Designing a minibinder against a Nematocida Fes1 domain protein

Our target was a nucleotide exchange factor Fes1 domain-containing protein from Nematocida, or possibly just one domain of it.

Target sequence: MEEKNIEYDKEMAEIFVDPYKYAVTVHISNIKSPNNTVEIKKEYIEGLETILVKQDISTAASIFKMLGDCTDLISVPGVEDDVCRMLGYIAQNVEPVAKELLRCGVVKKCMDLYKDKPEAVNGIVFLFTILNNTLSDFSAEIKASGEDPSIISQISKDGPHITSKSQERLAEIIKSLAK

The site was a mostly helical surface with a short loop running through it, offering aromatic and aliphatic side chains among charged ones. We began with a 68-residue minibinder that met it with two helices.

Starting sequence: MKKLTEEELFRILKKLEKLMFEVKDIYKELAKKGGNSEDLELVKEIYKSLQSAYVEVFKAIVQVRGEQ

In silico complex, binder last:
Amino acid sequence: MEEKNIEYDKEMAEIFVDPYKYAVTVHISNIKSPNNTVEIKKEYIEGLETILVKQDISTAASIFKMLGDCTDLISVPGVEDDVCRMLGYIAQNVEPVAKELLRCGVVKKCMDLYKDKPEAVNGIVFLFTILNNTLSDFSAEIKASGEDPSIISQISKDGPHITSKSQERLAEIIKSLAK
Amino acid sequence: MKKLTEEELFRILKKLEKLMFEVKDIYKELAKKGGNSEDLELVKEIYKSLQSAYVEVFKAIVQVRGEQ
């Protein structure tokens, strides 16, 4: 009886995909599509932000499983800055989202991006600033996710792409991580 | 000149959500009562059309924001 209900519920969920889950899936697919221009991908990123920022906690629980897929968008060529800023806006002042992004490996994914494309530094610093301000202890949460907070110190404060605003932000992050 | 607003588009999203839940409920009740496969498939196709419309409204929201 209960096993039949569980199997029936799974079939219904596969046929009648939740509206928000469907919308997130379509946007992620279009951001990843090599057939879409950078401008079209930016529009889908803005749309994806709209979907994710509007959620309350109870509705967002089913979508949290897809935040990993969102963090994988960091490496999509041409929209790295847009994705980092989107992730920042959806996590801003929403501690459960910030924690889930860390659990999905967002720090490592950003640092891997930085090593490959140091011109992405300003979006990365923006995202880390928001995570640092949203979480009560950014260092502890990075450690809890299985990563070493000191990896963030690999960002060059004097690199050719970092803005003076991002330098200031990075200094605050490093200071926070040393506590 | 009157322009389409984000507020109107979010209202459309909410109505589409309600319709999608109603269509799912219709499918569930029809399947429970032994509805034929042609009718069940018709209800699924209606749901797919609503899914497409739902995504299009988010695209419209982005477009309206870009025009401001």
């Amino acid at each position: 009886m209960e096993e039949k209900n569980i199997e029936y519920d799974k079939e219904m969920a596969e046929i009648f995909v939740d509206p928000y889950k469907y919308a997130v899936t379509v946007h992620i697919s279009n951001i990843k599509s090599p057939n879409n221009t950078v401008e079209i991908k930016k529009e889908y990123i803005e749309g994806l932000e709209t979907i994710l920022v509007k959620q309350d906690i109870s509705t967002a629980a089913s979508i949290f499983k897809m935040l990993g897929d969102c963090t994988d968008l960091i490496s999509v060529p041409g929209v790295e800055d847009d994705v980092c800023r989107m992730l920042g806006y959806i996590a801003q002042n929403v501690e459960p989202v910030a924690k889930e992004l860390l659990r999905c490996g967002v720090v490592k994914k950003c640092m891997d991006l930085y090593k490959d494309k140091p011109e992405a530094v300003n979006g990365i610093v923006f995202l880390f600033t928001i995570l640092n301000n949203t979480l009560s202890d950014f260092s502890a949460e990075i450690k809890a996710s299985g990563e070493d907070p000191s990896i963030i110190s690999q960002i060059s404060k004097d690199g050719p792409h970092i803005t003076s605003k991002s330098q200031e932000r990075l200094a605050e992050i490093i200071k926070s991580l040393a506590k | 000149m009157k322009k389409l607003t984000e507020e109107e588009l979010f209202r459309i999203l909410k109505k589409l959500e309600k319709l999608m839940f109603e269509v799912k409920d219709i499918y569930k009740e029809l399947a429970k009562k032994g509805g034929n496969s042609e009718d069940l498939e018709l209800v699924k196709e209606i749901y797919k059309s609503l899914q497409s419309a739902y995504v299009e409204v988010f695209k419209a929201i982005v477009q309206v924001r870009g025009e401001q």

On the binder's first helix, K24 and Y27 lay against target M12 and F16, while M20 and F21 covered target P19. On the second, Y47 reached the target loop at F16 and V17, and Q51, Y54, V55 and F58 followed the neighbouring helical surface. Farther along, binder R65 hydrogen-bonded to target T50.

All the structures and binding changes here were computed by a model, not measured. In each round, a script made one or two swaps in the best binder so far, which we'll call the parent.

1. We started with Q51K, and predicted binding was far weaker. The glutamine had rested against target Y22, but with lysine there, the model could not place the binder with any certainty. A long, positively charged side chain may suit this spot poorly, though we had no reliable structure to show why.

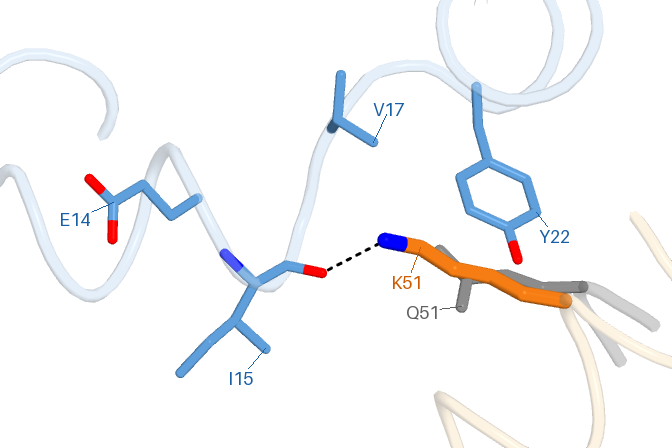
Binder Q51K beside target I15, V17 and Y22, with the old side chain in gray, the new one in orange and target residues in blue. Dashes in these pictures mark polar contacts in a single prediction; some don't hold up in repeat predictions, and the text doesn't count them.

2. This round paired K28D with Y47V, and the variant ranked far lower. Binder K28 had only grazed target Y8 and M12, whereas Y47 had leaned on target F16 and hydrogen-bonded to the V17 backbone. No dependable arrangement emerged afterwards. Losing the tyrosine's reach seemed the likelier cause, but neither swap was tested alone.

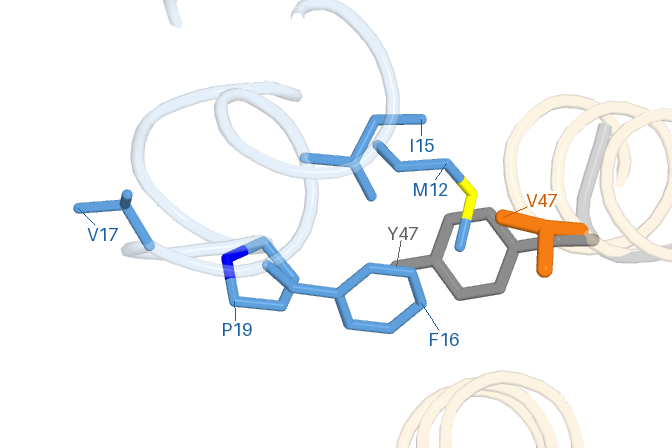
Binder Y47V with target I15, F16, V17 and P19.

3. Next came R11Q with A31R, and the predicted effect was positive. Binder position 11 made no lasting contact before or after. At 31, arginine reached where alanine had not, lying against target Y8 and forming a salt bridge with E11. Binder Y27 and K44 also gained polar contacts with target E11, and binder Y47 met target I15. Matching that acidic residue plausibly helped, although the swaps were not separated. Both went into the new parent.

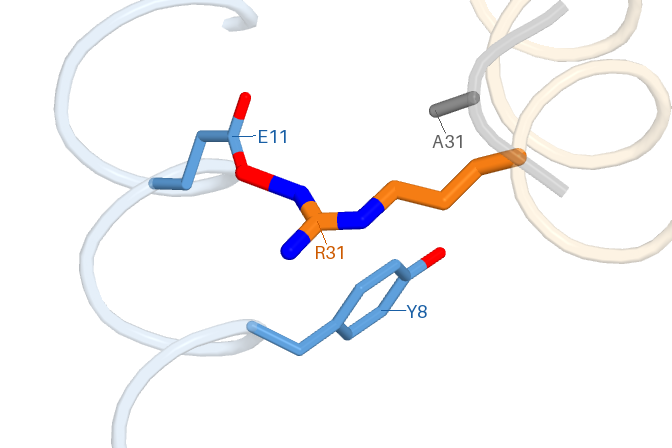
Binder A31R with target Y8 and E11.

4. With R65F, the modelled interaction got much weaker. Arginine had hydrogen-bonded to target T50; phenylalanine, which has no polar group to offer, found no stable partner. Binder F10 also left target T50, and the distant links from binder Y27 and K44 to target E11 disappeared, suggesting an effect that spread along the interface.

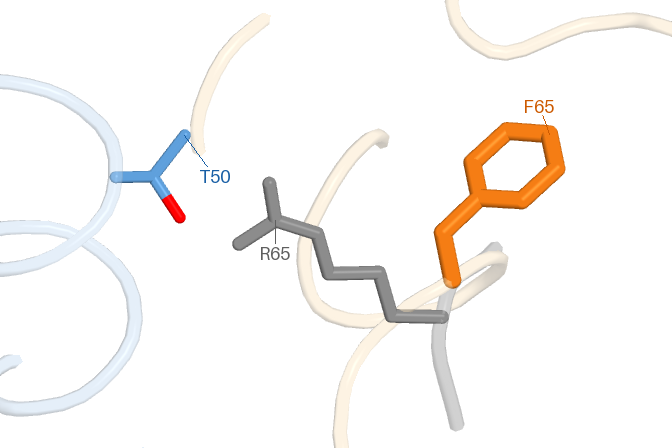
Binder R65F with target T50.

5. At the same position, R65K was predicted to impair binding. Lysine kept both the charge and the hydrogen bond to target T50. Yet binder F10, K44 and Y47 lost contacts with target T50, E11 and I15, respectively. So the bond alone was apparently not enough, and arginine's longer reach and broader tip may have seated the binder better.

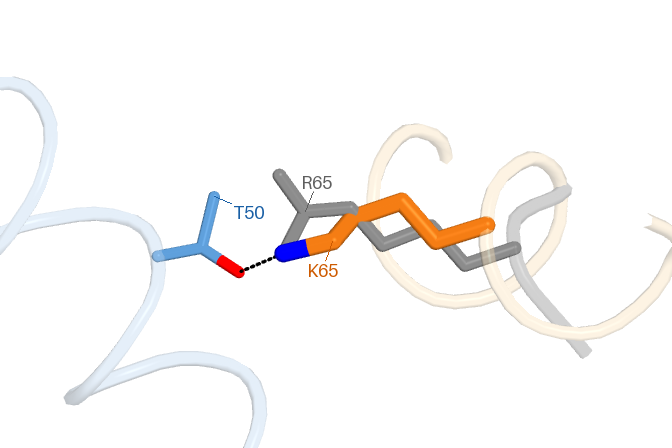
Binder R65K beside target T50.

6. Then came Q51N, which ranked higher. In the parent, glutamine hydrogen-bonded to the backbone of target I15. Asparagine, one carbon shorter, bonded to the backbone of target V17 instead and stayed against Y22. The shorter side chain may simply have fitted more comfortably beside the loop. N51 was carried forward.

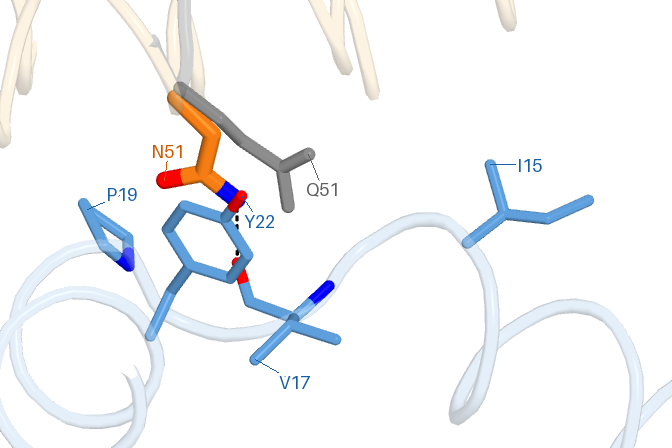
Binder Q51N with target I15, V17, P19 and Y22.

7. The swap Y54H was predicted to improve binding. Tyrosine had touched target P19, Y20 and A23, with a hydrogen bond to Y20. Histidine kept only the packing against P19 and Y20. Meanwhile, binder N51 gained target P19, and binder F58 traded target A23 for Y20. Perhaps a smaller ring let its neighbours settle, which would show how giving up a hydrogen bond can pay. This became the parent.

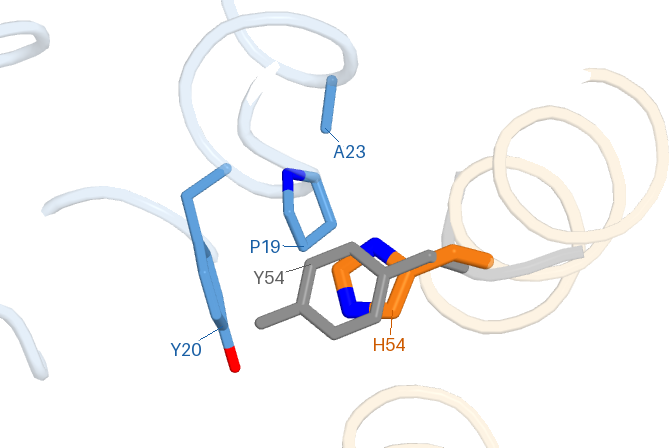
Binder Y54H with target P19, Y20 and A23.

8. The same exchange at another position, Y47H, had a strongly negative predicted effect. Histidine still touched target F16, but it lost the tyrosine's packing against V17 and the hydrogen bond to that residue's backbone. This parent, at least, seemed to depend on a ring long enough to reach along the loop.

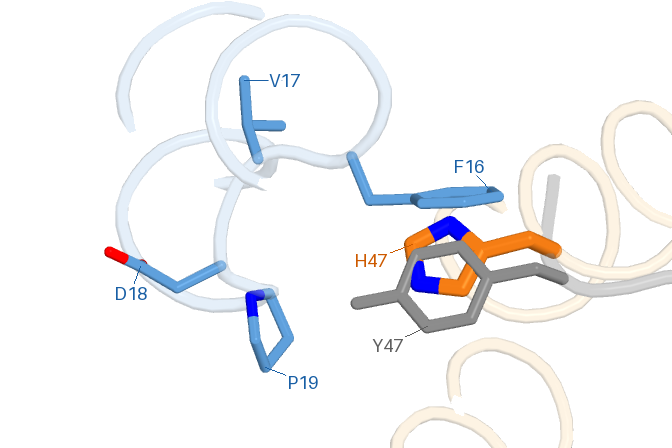
Binder Y47H with target F16, V17, D18 and P19.

9. When K44E and Y47K came together, predicted binding was far weaker. Binder K44 had lain against target I15, and Y47 against target F16 and V17; the variant had no trustworthy placement. Removing an aromatic ring from this oily patch could have been responsible, as could putting an acid near target E11.

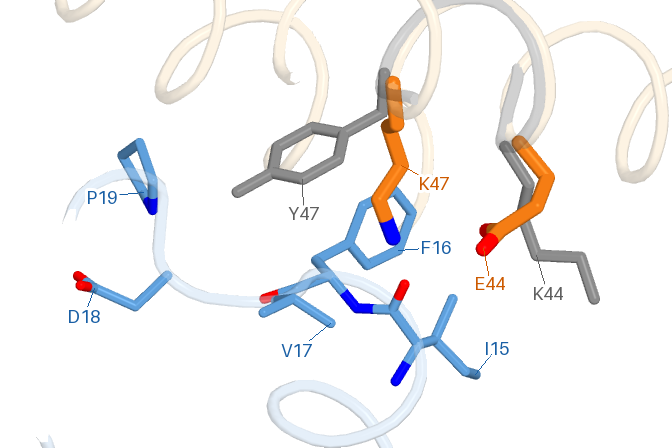
Binder Y47K and K44E, overlaid on the parent's pose, with target I15, F16 and V17.

10. The pair F10W and F58H ranked far below the parent. Tryptophan kept the contacts of binder F10 with target T50 and K54. Histidine at 58 held on to target I51 but lost Y20 and T50. That pointed to a preference for a nonpolar ring at 58, although the tryptophan's bulk could also have contributed.

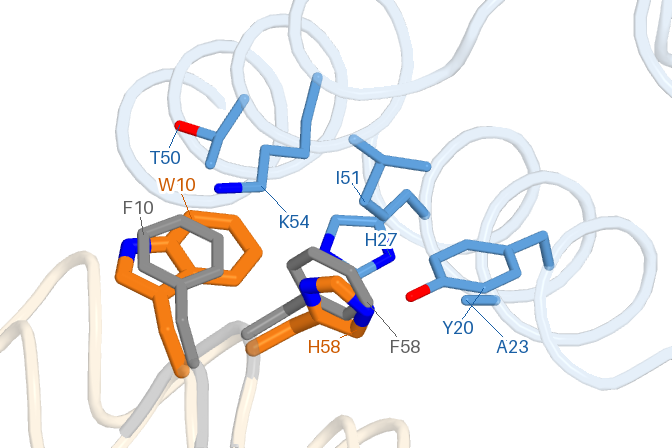
Binder F58H and F10W with target Y20, T50, I51 and K54.

11. Back on the first helix, Y27L made the modelled interaction much weaker. Tyrosine had covered target M12 and F16, and with leucine the binder's position became uncertain. Since leucine is hydrophobic too, we could infer that this patch called for something more, probably the breadth and reach of a ring.

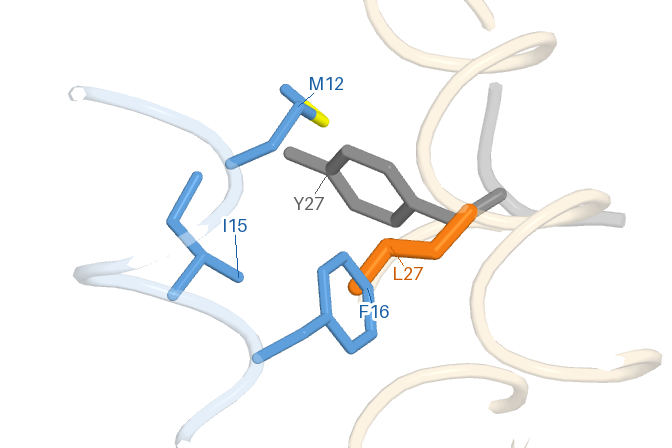
Binder Y27L, overlaid on the parent's pose, with target M12, I15 and F16.

12. Combining Y47W with S52I left predicted binding about the same. Tryptophan preserved the contacts with target F16 and V17, including the backbone hydrogen bond, and added P19. Isoleucine, like the serine before it, only brushed target Y22. Binder H54 gained a bond to the target P19 backbone, and binder V62 met target E43, all without net benefit. Another large aromatic donor thus looked acceptable at 47, but the parent stayed.

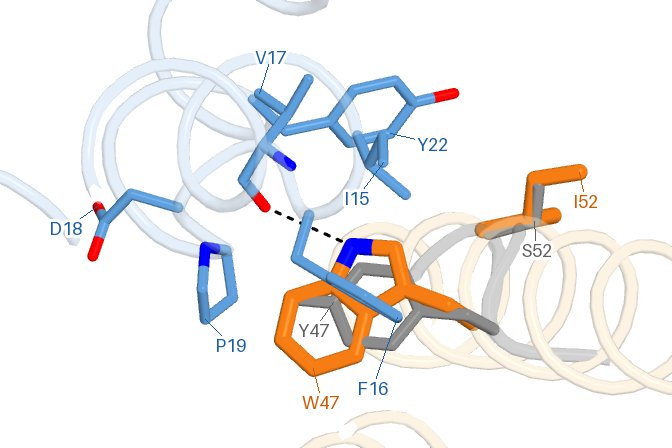
Binder Y47W and S52I with target F16, V17, P19 and Y22.

13. For K44F with Y47L, the predicted effect was sharply negative. The parent's residues had covered target I15, F16 and V17, while the variant gave no convincing bound structure. Leucine offers neither a ring nor a side-chain hydrogen bond, so oiliness alone may have been inadequate at 47. We could not rule out harm from the phenylalanine.

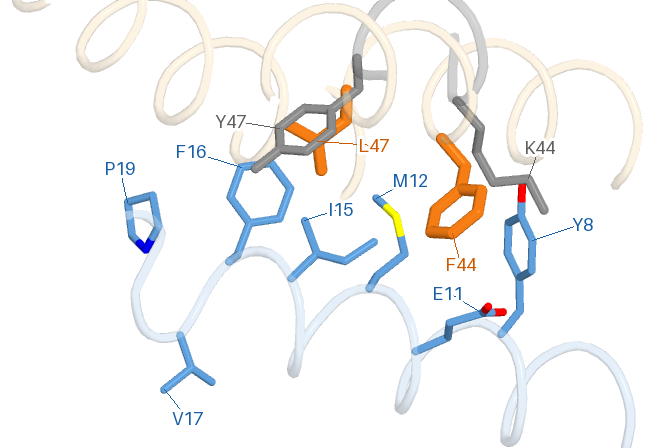
Binder Y47L and K44F with target M12, I15, F16 and V17.

14. This round brought H54F and G66R, and predicted binding was stronger. Phenylalanine sat against target P19 and Y20, as histidine had, though binder N51 lost touch with target P19. At 66, where glycine had made no persistent contact, arginine lay along target E43 and formed salt bridges with E43 and E46. That charge pairing was an appealing explanation, but the less polar ring at 54 may have shared in it. Both swaps were kept.

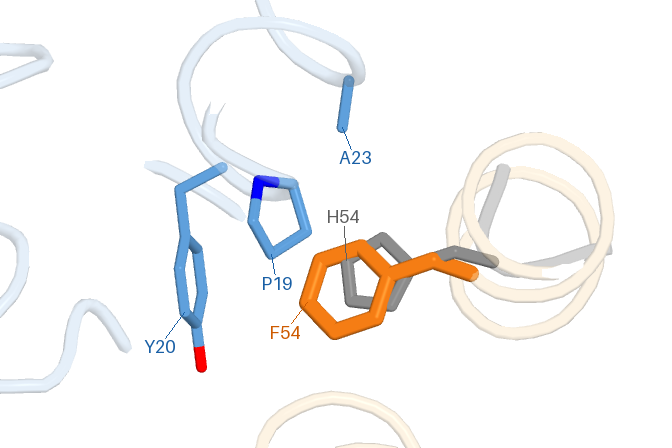
Binder H54F with target P19, Y20 and A23.

15. With N51L, the design ranked about level with its parent. Leucine gave up the hydrogen bond to the target V17 backbone and nestled against V17, P19 and Y22, while binder F54 picked up target A23. Nonpolar contact apparently made up for the bond, so it was not essential here. The parent kept N51.

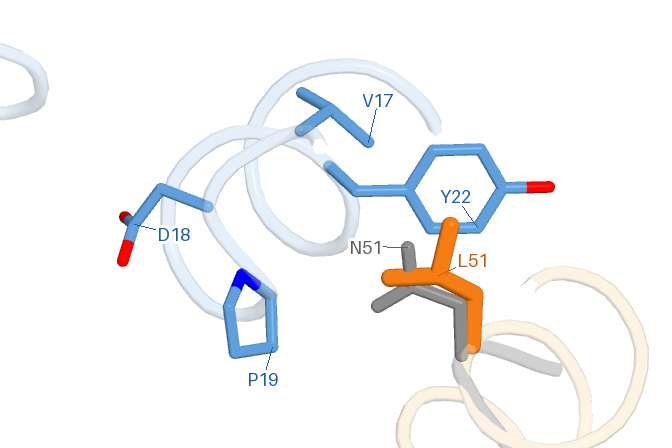
Binder N51L with target V17, P19 and Y22.

16. The swaps L13V and Y47H left the modelled interaction essentially unchanged. Binder L13 had made no regular contact, and valine just skimmed target Y20. Histidine again kept target F16 and lost V17. Elsewhere, binder K28 replaced R31 against target Y8, binder F54 gained target A23, and binder K24 and F58 lost target M12 and Y20, respectively. Remember that Y47H alone had ranked far lower in round 8. The newer parent or V13 may have cushioned it, but the contacts did not explain the difference. Neither swap was kept.

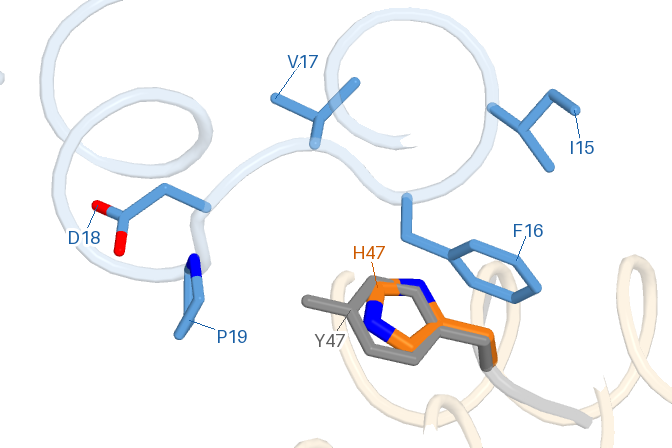
Binder Y47H with target I15, F16, V17 and P19.

The best design overall came from round 14. It carried R11Q, A31R, Q51N, Y54F and G66R, ranked far higher than the start, and had a confidently predicted interface.

Final sequence: MKKLTEEELFQILKKLEKLMFEVKDIYKELRKKGGNSEDLELVKEIYKSLNSAFVEVFKAIVQVRREQ

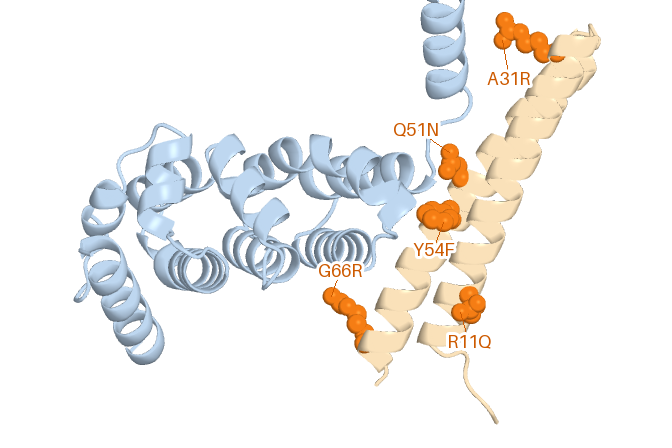
The whole final complex, with the target in pale blue, the binder in pale orange and side chains that differ from the start as orange spheres.

So what did this target want from a binder? The predictions favored an aromatic centre: binder Y27 over target M12 and F16, and tyrosine or tryptophan at binder 47, touching target F16 and bonding to the V17 backbone. They favored histidine or phenylalanine at binder 54 against target P19 and Y20, and probably phenylalanine at 58 against target T50 and I51. At binder 51, asparagine and leucine served about equally beside target Y22.

Around that centre, the predictions favored arginines: binder 65 at target T50, binder 31 facing target E11, and binder 66 facing target E43 and E46, though the last two arrived only alongside other swaps. They argued against lysine at binder 51, leucine at 27, and phenylalanine or lysine at 65. Every variant without a ring at binder 47 also ranked far lower, always with a second swap present, and histidine there was a risk, tolerated in one setting and very costly to predicted binding in another.